Designing a minibinder for the exodeoxyribonuclease 7 small subunit

The target is the small subunit of bacterial exodeoxyribonuclease 7.

Target sequence: MPDHDIPADIAALSFEEALKQLEELVRQLEKGESRLDDAIQAYERGANLKRHCEAKLAEARLKVDKISFGPGGEIGTQPMDRD

Starting binder: SPLSPSLLAFLSFLDYLEIAGENGDPPENPQQVWLGLTEEERREVVEVAEAEVAAAASGSSSALAAARARKREVVVRVFDKANERYKERKRREQ

Predicted structure:
Amino acid sequence: MPDHDIPADIAALSFEEALKQLEELVRQLEKGESRLDDAIQAYERGANLKRHCEAKLAEARLKVDKISFGPGGEIGTQPMDRD
Amino acid sequence: SPLSPSLLAFLSFLDYLEIAGENGDPPENPQQVWLGLTEEERREVVEVAEAEVAAAASGSSSALAAARARKREVVVRVFDKANERYKERKRREQ
């Protein structure tokens, strides 16, 4: 079976751009003003943004030292071992 | 910028929605489940999400797998409970 494709507009986002959109979705959903149908679509978009972020982190780890979110959610590249 | 507790909790809720969907039992109203999370439940979810981040940073695949299993247990328990509160409230309003 083919893997689930991430929508093209999300696939074009950088890691930082995708994180910003995730933060905006959280803000919108926490207001509680969305119609149910719109909220479901927002959660689906959130899932795609999350997968995209995870893919970007995986790519970076394959090319550089391990990337971590760090305690408290800080994002950056952290070398684990340098020979 | 560091990931906020709100974002960590939201990402964990997205994991819950995927798990519930795979089990054939997605919540009827995900927004009401999310908004119904108590402050204590939010702290529990954030704690296991932070532990997963720390395990990922360790470079140990076994530590990461253990942290993910723990997070899954907590996330399913917490959000299933929130969904049950929603369903009970809805039944009473009928």
């Amino acid at each position: 079976m083919p893997d689930h494709d991430i929508p093209a507009d999300i696939a074009a986002l950088s890691f930082e751009e995708a994180l910003k959109q995730l933060e905006e979705l959280v803000r919108q959903l926490e207001k509680g003003e969305s119609r149910l149908d719109d909220a479901i679509q927002a959660y689906e978009r959130g899932a795609n943004l999350k997968r995209h972020c995870e893919a970007k982190l995986a790519e970076a780890r394959l090319k550089v030292d391990k990337i971590s979110f760090g305690p408290g959610g800080e994002i950056g590249t952290q070398p684990m071992d340098r020979d | 910028s560091p990931l906020s507790p709100s974002l960590l909790a939201f990402l964990s809720f997205l994991d819950y929605l995927e798990i519930a969907g795979e089990n054939g039992d997605p919540p009827e109203n995900p927004q009401q489940v999310w908004l119904g999370l108590t402050e204590e439940e939010r702290r529990e979810v954030v704690e296991v999400a932070e532990a997963e981040v720390a395990a990922a940073a360790s470079g140990s695949s076994s530590a990461l797998a253990a942290a993910r299993a723990r997070k899954r247990e907590v996330v399913v328990r917490v959000f299933d409970k929130a969904n049950e509160r929603y369903k009970e409230r809805k039944r009473r309003e009928q």

Nothing here rests on measurement; every structure and every effect on binding is predicted.

1. The starting binder is the first baseline. Its Pro2, a loop residue with no stable contact, goes to Arg, and Leu14, in helix 1 against target Tyr43, Gly46 and Lys50, goes to Gly. When these mutations are introduced, predicted binding is greatly weakened. No reliable binding mode emerges. Glycine probably empties a hydrophobic contact and loosens the helix, though Arg2 may contribute.

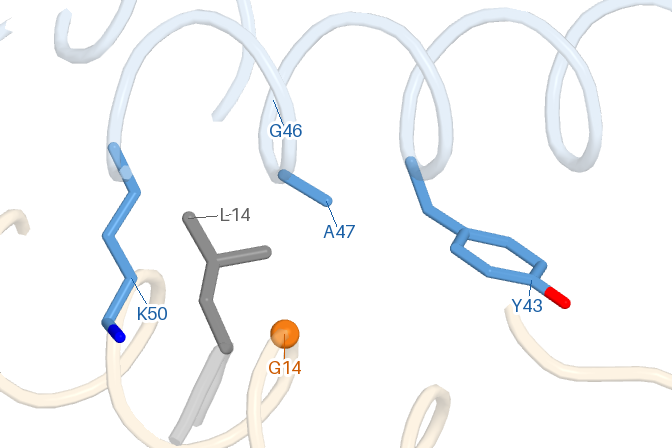
Binder Leu14 to Gly, with the old residue in gray, the new in orange, and target Tyr43, Gly46, Ala47 and Lys50 in blue. Each close-up shows one of several predicted models, with close polar atoms joined by dashes; the discussion ignores those that don't recur across predictions.

2. In binder helix 1, Leu7, which touches target Leu22, goes to Phe, and Phe10, which lies against target Val26, Leu29 and Tyr43, goes to Val. Swapping these in is expected to leave a weaker binder. The binder shifts: Phe7 reaches target Leu22, Glu23 and Val26, Val10 trades target Tyr43 for Glu30, and binder Leu3 leaves target Leu19. Valine may be too short to replace the ring.

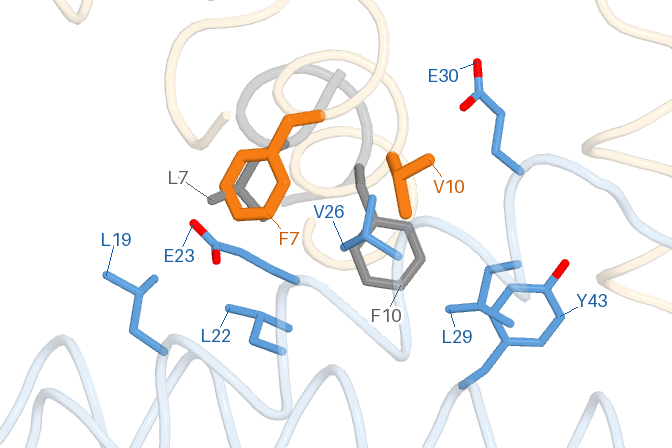
Binder Phe10 to Val and Leu7 to Phe, with target residues including Leu22, Val26, Leu29 and Tyr43.

3. Binder Leu14, against target Tyr43, Gly46 and Lys50, goes to Phe, and the noncontacting loop residue Gly59 goes to Glu. The complex is predicted to be much looser than with the baseline. The binder has no dependable placement; a ring may fit poorly over target Gly46, but its effect is not isolated.

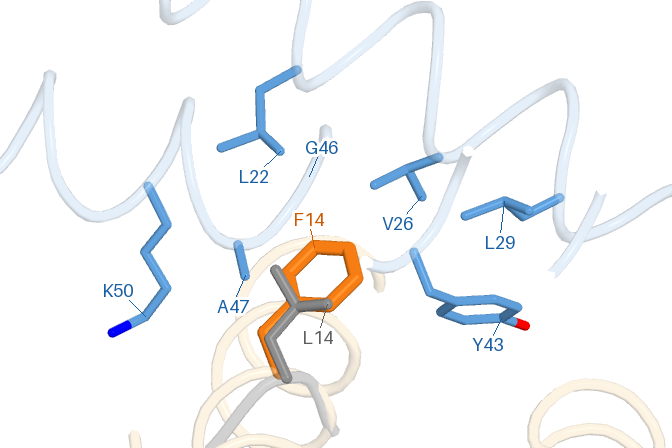
Binder Leu14 to Phe, with target residues including Tyr43, Gly46 and Lys50.

4. Binder Leu3, in a loop touching target Leu19, goes to Glu, and Leu17, in helix 1 against target Tyr43, goes to Val. The computed result is a large loss in affinity. No convincing complex forms, perhaps because one hydrophobic contact becomes charged while another is shortened.

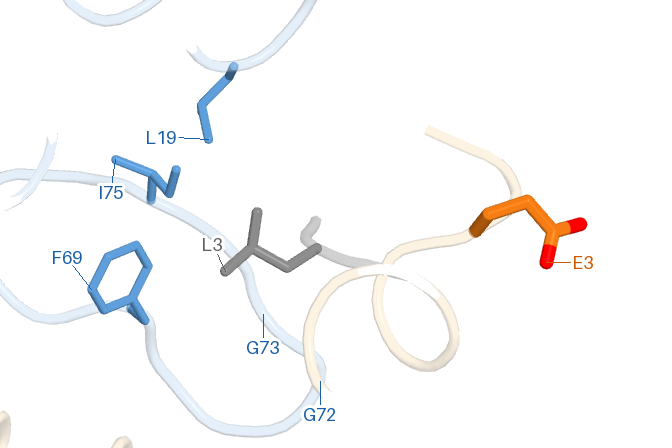
Binder Leu3 to Glu, overlaid on the baseline pose, with target Leu19, Phe69, Gly72, Gly73 and Ile75.

5. Binder Pro2, which has no lasting contact, goes to Asp, and Leu7, against target Leu22, goes to Thr. With these in the baseline, modelled binding is weakened. The binder moves, Asp2 grazes target Glu23 and Pro71, and Thr7 meets Glu23 instead of Leu22. A small polar residue probably covers the target's leucine poorly.

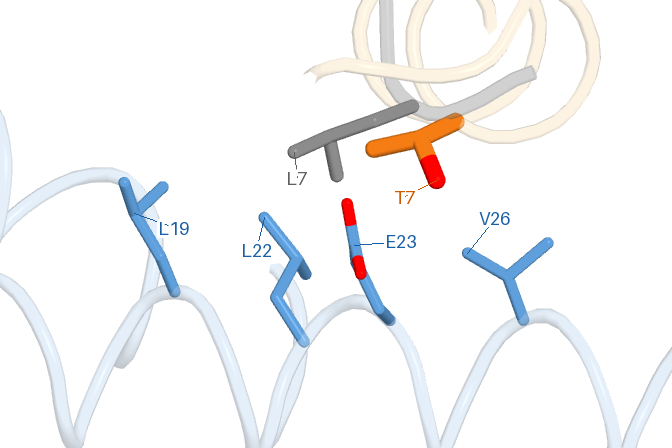
Binder Leu7 to Thr, with target Leu19, Leu22, Glu23 and Val26.

6. In binder helix 1, Leu11 and Leu14 both go to Phe. The former touches target Leu22 and Lys50, the latter Tyr43, Gly46 and Lys50. The swap is expected to leave a far weaker binder. Its position on the target becomes uncertain. As in step 3, the extra bulk may not fit between the helices.

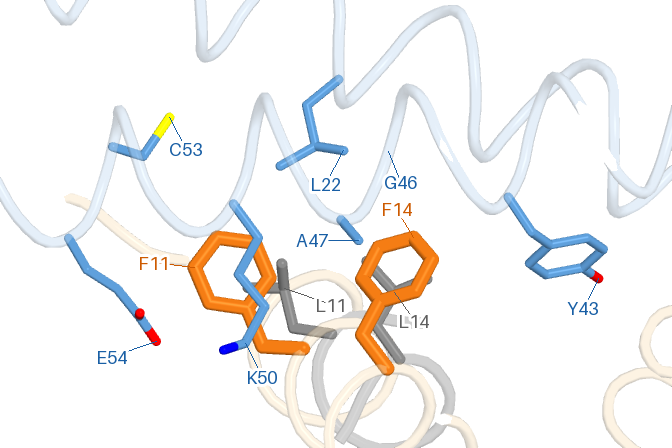
Binder Leu11 and Leu14 to Phe, with target residues including Leu22, Tyr43, Gly46 and Lys50.

7. Binder Gln32 in helix 2 and Glu47 in helix 3, neither in steady contact with the target, both go to Ala. The complex is predicted to be tighter, and this variant becomes the baseline. Neither alanine engages the target, but the binder resettles: its Gln31 now rests on and hydrogen-bonds to target Tyr43, and its Leu35 reaches target Gly32. The benefit appears indirect, possibly through alanine's preference for helices.

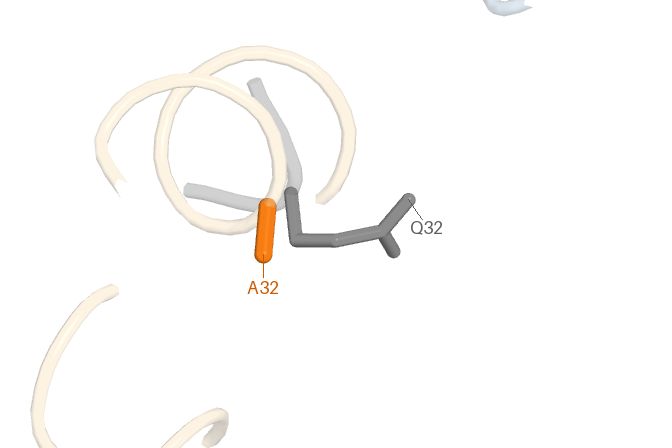
Binder Gln32 to Ala, with no target residue near enough to draw.

8. Binder Trp34, in helix 2 against target Glu30, goes to Phe, and the noncontacting Glu44 in helix 3 goes to Gln. Computed affinity is about the same, so the baseline stays. Phe34 touches target Val26, Glu30 and Tyr43, binder Ser6 hydrogen-bonds to Glu30, and binder Phe10 reaches target Leu25. Binder Leu35 loses target Glu30 and Gly32, which may cancel those gains.

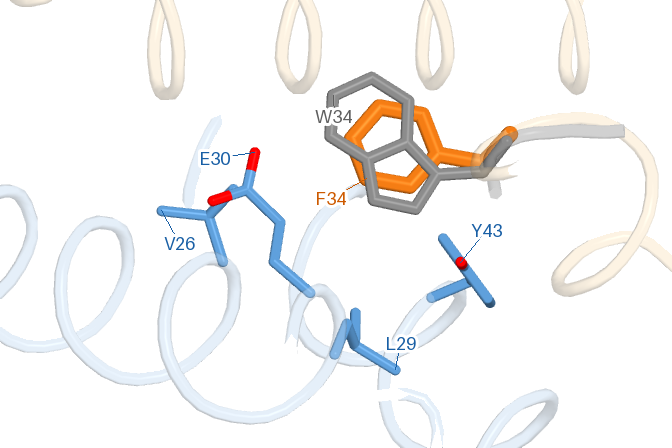
Binder Trp34 to Phe, with target Val26, Leu29, Glu30 and Tyr43.

9. Binder Leu11, against target Leu22 and Lys50, goes to Gln, and Gln31 goes to His. Gln31 touches target Ala39 and Tyr43 and hydrogen-bonds to Tyr43 and the Leu29 backbone. When both are introduced, predicted binding is sharply weakened. Gln11 keeps only Lys50, while His31 retains the Tyr43 bond but loses the backbone one. Either lost hydrophobic cover or the missing bond could be responsible.

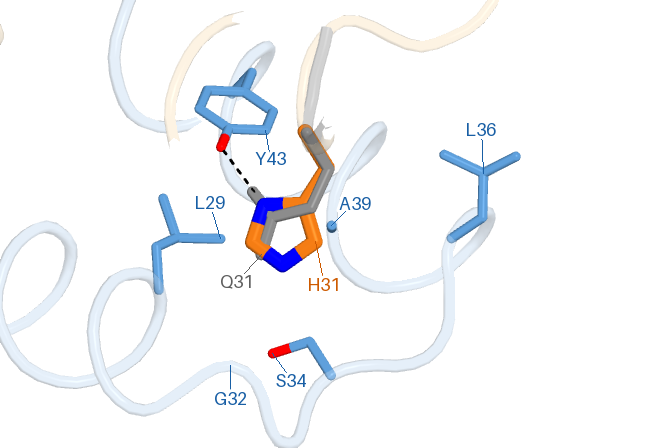
Binder Gln31 to His, with target residues including Leu29, Ala39 and Tyr43.

10. Binder Phe13, in helix 1 against target Tyr43, goes to Val, and Pro30, in helix 2 against target Ile40 and Tyr43, goes to Glu. The swap is expected to leave an equally good binder and is not kept. Val13 only brushes Tyr43, and the new glutamate keeps Tyr43 but not Ile40. Contacts gained as the binder shifts, including a hydrogen bond from its Ser6 to target Glu30, may compensate.

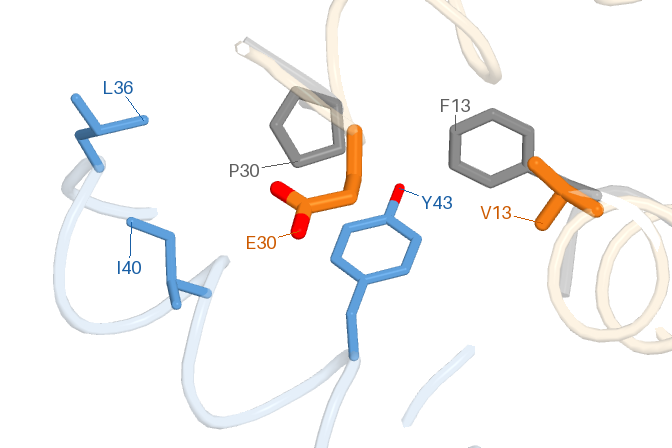
Binder Pro30 to Glu and Phe13 to Val, with target Leu36, Ile40 and Tyr43.

11. In the binder's loops, the noncontacting Ser4 goes to Arg, and Asn29, against target Leu36, goes to Tyr. The modelled complex is looser than with the baseline. Arg4 skims target Glu23 and Tyr29 still rests on Leu36, so the contacts do not explain the loss.

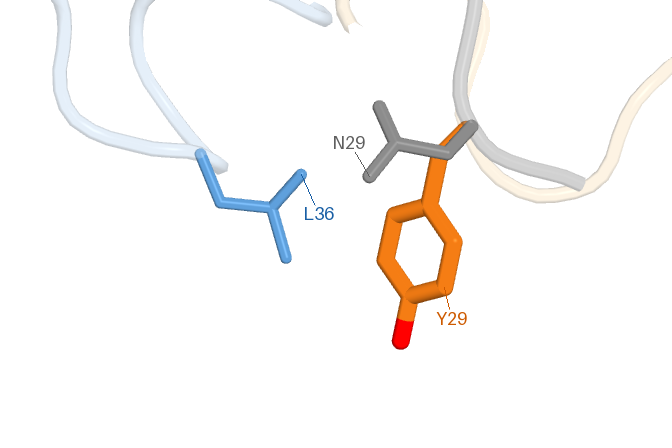
Binder Asn29 to Tyr, with target Leu36.

12. Binder Asp15 goes to Glu, and Trp34, against target Glu30, goes to Arg. Asp15, in helix 1, forms a salt bridge with target Lys50 but lies near the like-charged target Glu54. The prediction is a large loss in affinity. Glu15 touches Lys50 without bridging, and Arg34 finds no stable partner. The binder shifts, its Leu17 and Pro30 leave target Tyr43, and its Gln31 loses the bond to the target backbone. Losing the bridge and the aromatic ring may both matter.

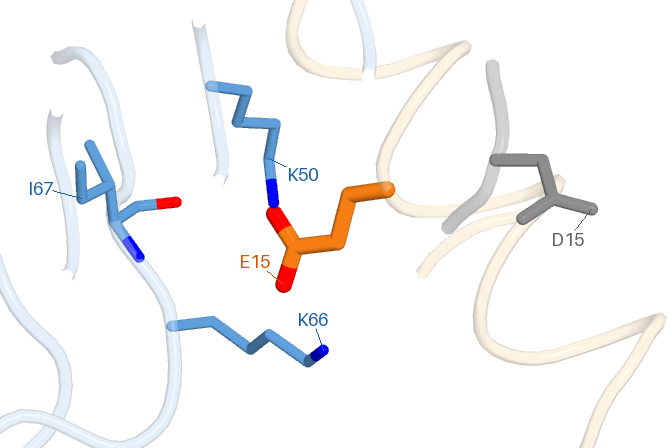
Binder Asp15 to Glu, with the old binder overlaid on the new pose, and target Lys50, Lys66 and Ile67.

13. Binder Asp15, the partner of target Lys50, again goes to Glu, and Leu35, in helix 2 against target Glu30 and Gly32, goes to Met. With these introduced, predicted binding is weakened. Met35 keeps only Glu30, and Glu15 hardly reaches Lys50, which pairs with binder Glu18 instead. The shorter aspartate may position its charge better.

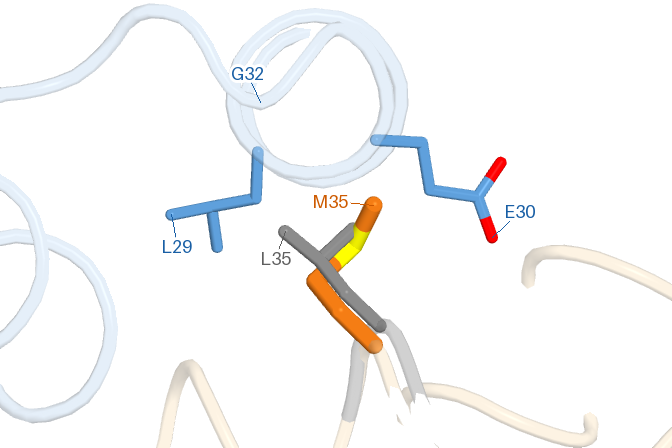
Binder Leu35 to Met, with target Leu29, Glu30 and Gly32.

14. Binder Leu3, against target Leu19, goes to Phe, and Asp15, bridged to target Lys50, goes to Leu. Swapping these in is expected to give a weaker binder. Phe3 adds target Phe15, but Leu15 scarcely meets Lys50, which again turns to binder Glu18. The extra packing and substitute bridge apparently do not make up for the aspartate.

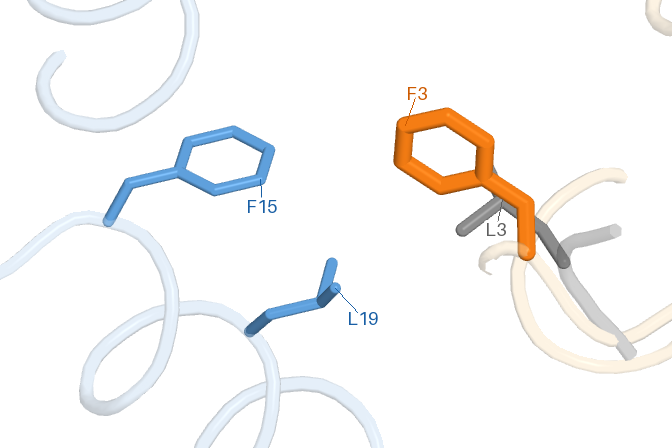
Binder Leu3 to Phe, with target Phe15 and Leu19.

15. Binder Asn29, against target Leu36, goes to Asp, and Trp34, against target Glu30, goes to Phe. The complex is predicted to be looser. Both new residues make only glancing contact, and as the binder shifts its Gln31 loses the hydrogen bonds to target Leu29 and Tyr43. Since step 8 tolerates Phe34, a charge beside hydrophobic Leu36 is the likelier cause.

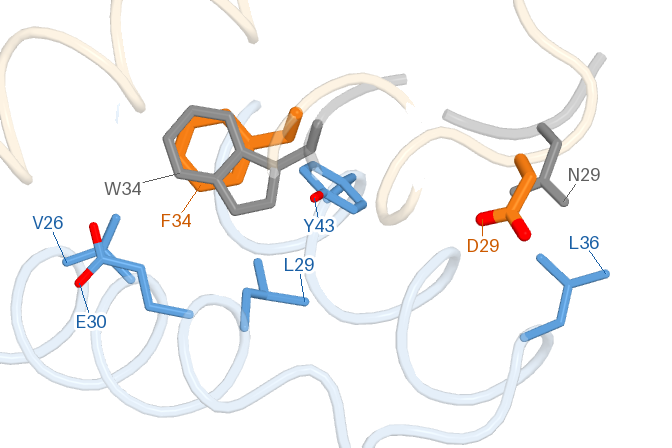
Binder Trp34 to Phe and Asn29 to Asp, with target Val26, Leu29, Glu30, Leu36 and Tyr43.

16. Binder Ser6, in helix 1 and lightly touching target Val26 and Glu30, goes to Trp, and the noncontacting Ala56 in helix 3 goes to Asn. Computed affinity falls steeply. Trp6 lies on Val26 and Asn56 hydrogen-bonds to target Arg61, but the binder moves and its Arg42 loses a salt bridge with target Glu30. The bulky ring may push the interface out of register.

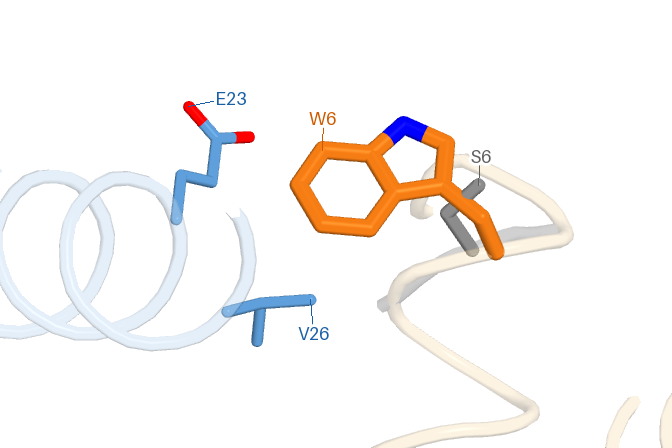
Binder Ser6 to Trp, with the old binder overlaid on the new pose, and target Glu23 and Val26.

17. Binder Ala9, a noncontacting residue in helix 1, goes to Leu, and Gln31, hydrogen-bonded to target Tyr43 and the Leu29 backbone, goes to Asn. When these are introduced, predicted binding improves, giving a new baseline. Leu9 makes no stable contact, while Asn31 bonds to Tyr43 through both side chain and backbone. Binder Trp34 also bonds to Tyr43 and binder Ser6 to target Glu30, although binder Arg42 loses its bridge. The shorter amide may let helix 2 seat better.

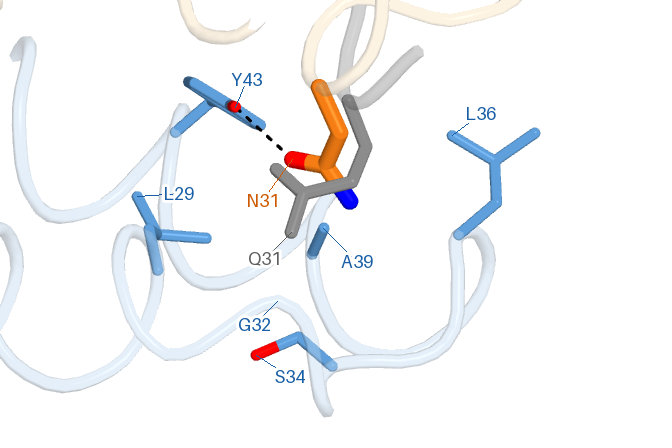
Binder Gln31 to Asn, with target residues including Leu29, Ala39 and Tyr43.

18. Binder Trp34, now against target Leu29 and hydrogen-bonded to Tyr43, goes to Phe, and the noncontacting Asn83 in helix 4 goes to Phe. The swap is expected to leave a stronger binder and is kept. Phe34 rests on target Val26, while Phe83 has no stable target contact. Binder Asn29 regains target Leu36, and Asn31 exchanges its backbone bond to Tyr43 for a bond to the target Leu29 backbone. The smaller ring may suit Asn31, or Phe83 may help the fold; Phe34 brings no net gain in steps 8 and 15.

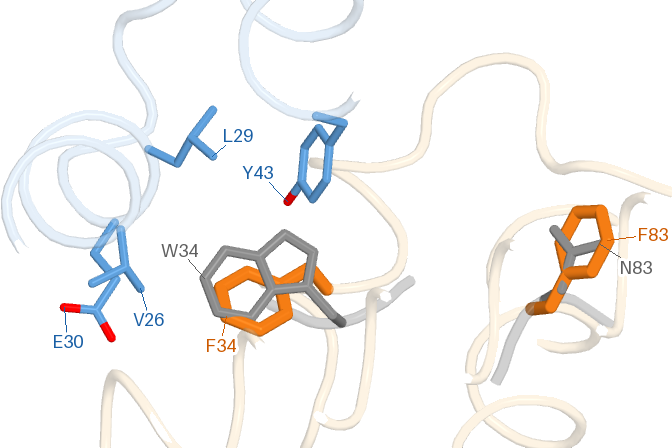
Binder Trp34 to Phe and Asn83 to Phe, with target Val26, Leu29, Glu30 and Tyr43.

The best design comes from step 18 and carries Ala9 to Leu, Gln31 to Asn, Gln32 to Ala, Trp34 to Phe, Glu47 to Ala and Asn83 to Phe. Its interface is confidently modelled, and its predicted binding is far better than the starting binder's.

Final binder: SPLSPSLLLFLSFLDYLEIAGENGDPPENPNAVFLGLTEEERREVVAVAEAEVAAAASGSSSALAAARARKREVVVRVFDKAFERYKERKRREQ

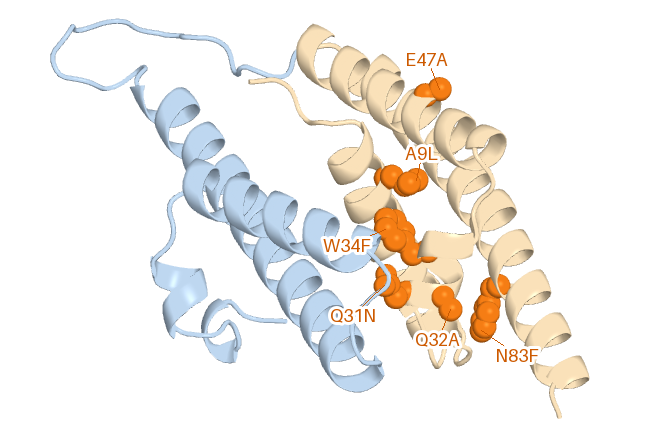
The final complex, with the target in pale blue, the binder in pale orange and side chains that differ from the start as orange spheres.

Against this target, the predictions favor a hydrophobic face on binder helix 1. Leu7, Leu11 and Leu14 surround Phe10, which spans target Leu22, Leu25, Val26, Leu29, Tyr43 and Gly46. Binder Phe13, Leu17 and Pro30 gather around target Tyr43, though positions 13 and 30 tolerate a joint change. At the edges, binder Leu3 covers target Leu19 and a neutral Asn29 meets target Leu36.

The favored polar contacts use mostly short binder side chains: Asp15 to target Lys50, Asn31 to target Tyr43 and the Leu29 backbone, and Ser6 to target Glu30, which also touches binder Leu35 and pairs again with binder Arg42 in the final design. Position 34 does best with an aromatic ring. Every improvement includes a mutation away from the interface, so such positions deserve attention too.

The predictions disfavor Gly or Phe at binder position 14, bulk at 6, a small residue at 10, polar replacements for the leucines at 3, 7 and 11, Glu or Leu at 15, Asp at 29 and Arg at 34. Because all mutations come in pairs, each single-position preference remains an inference.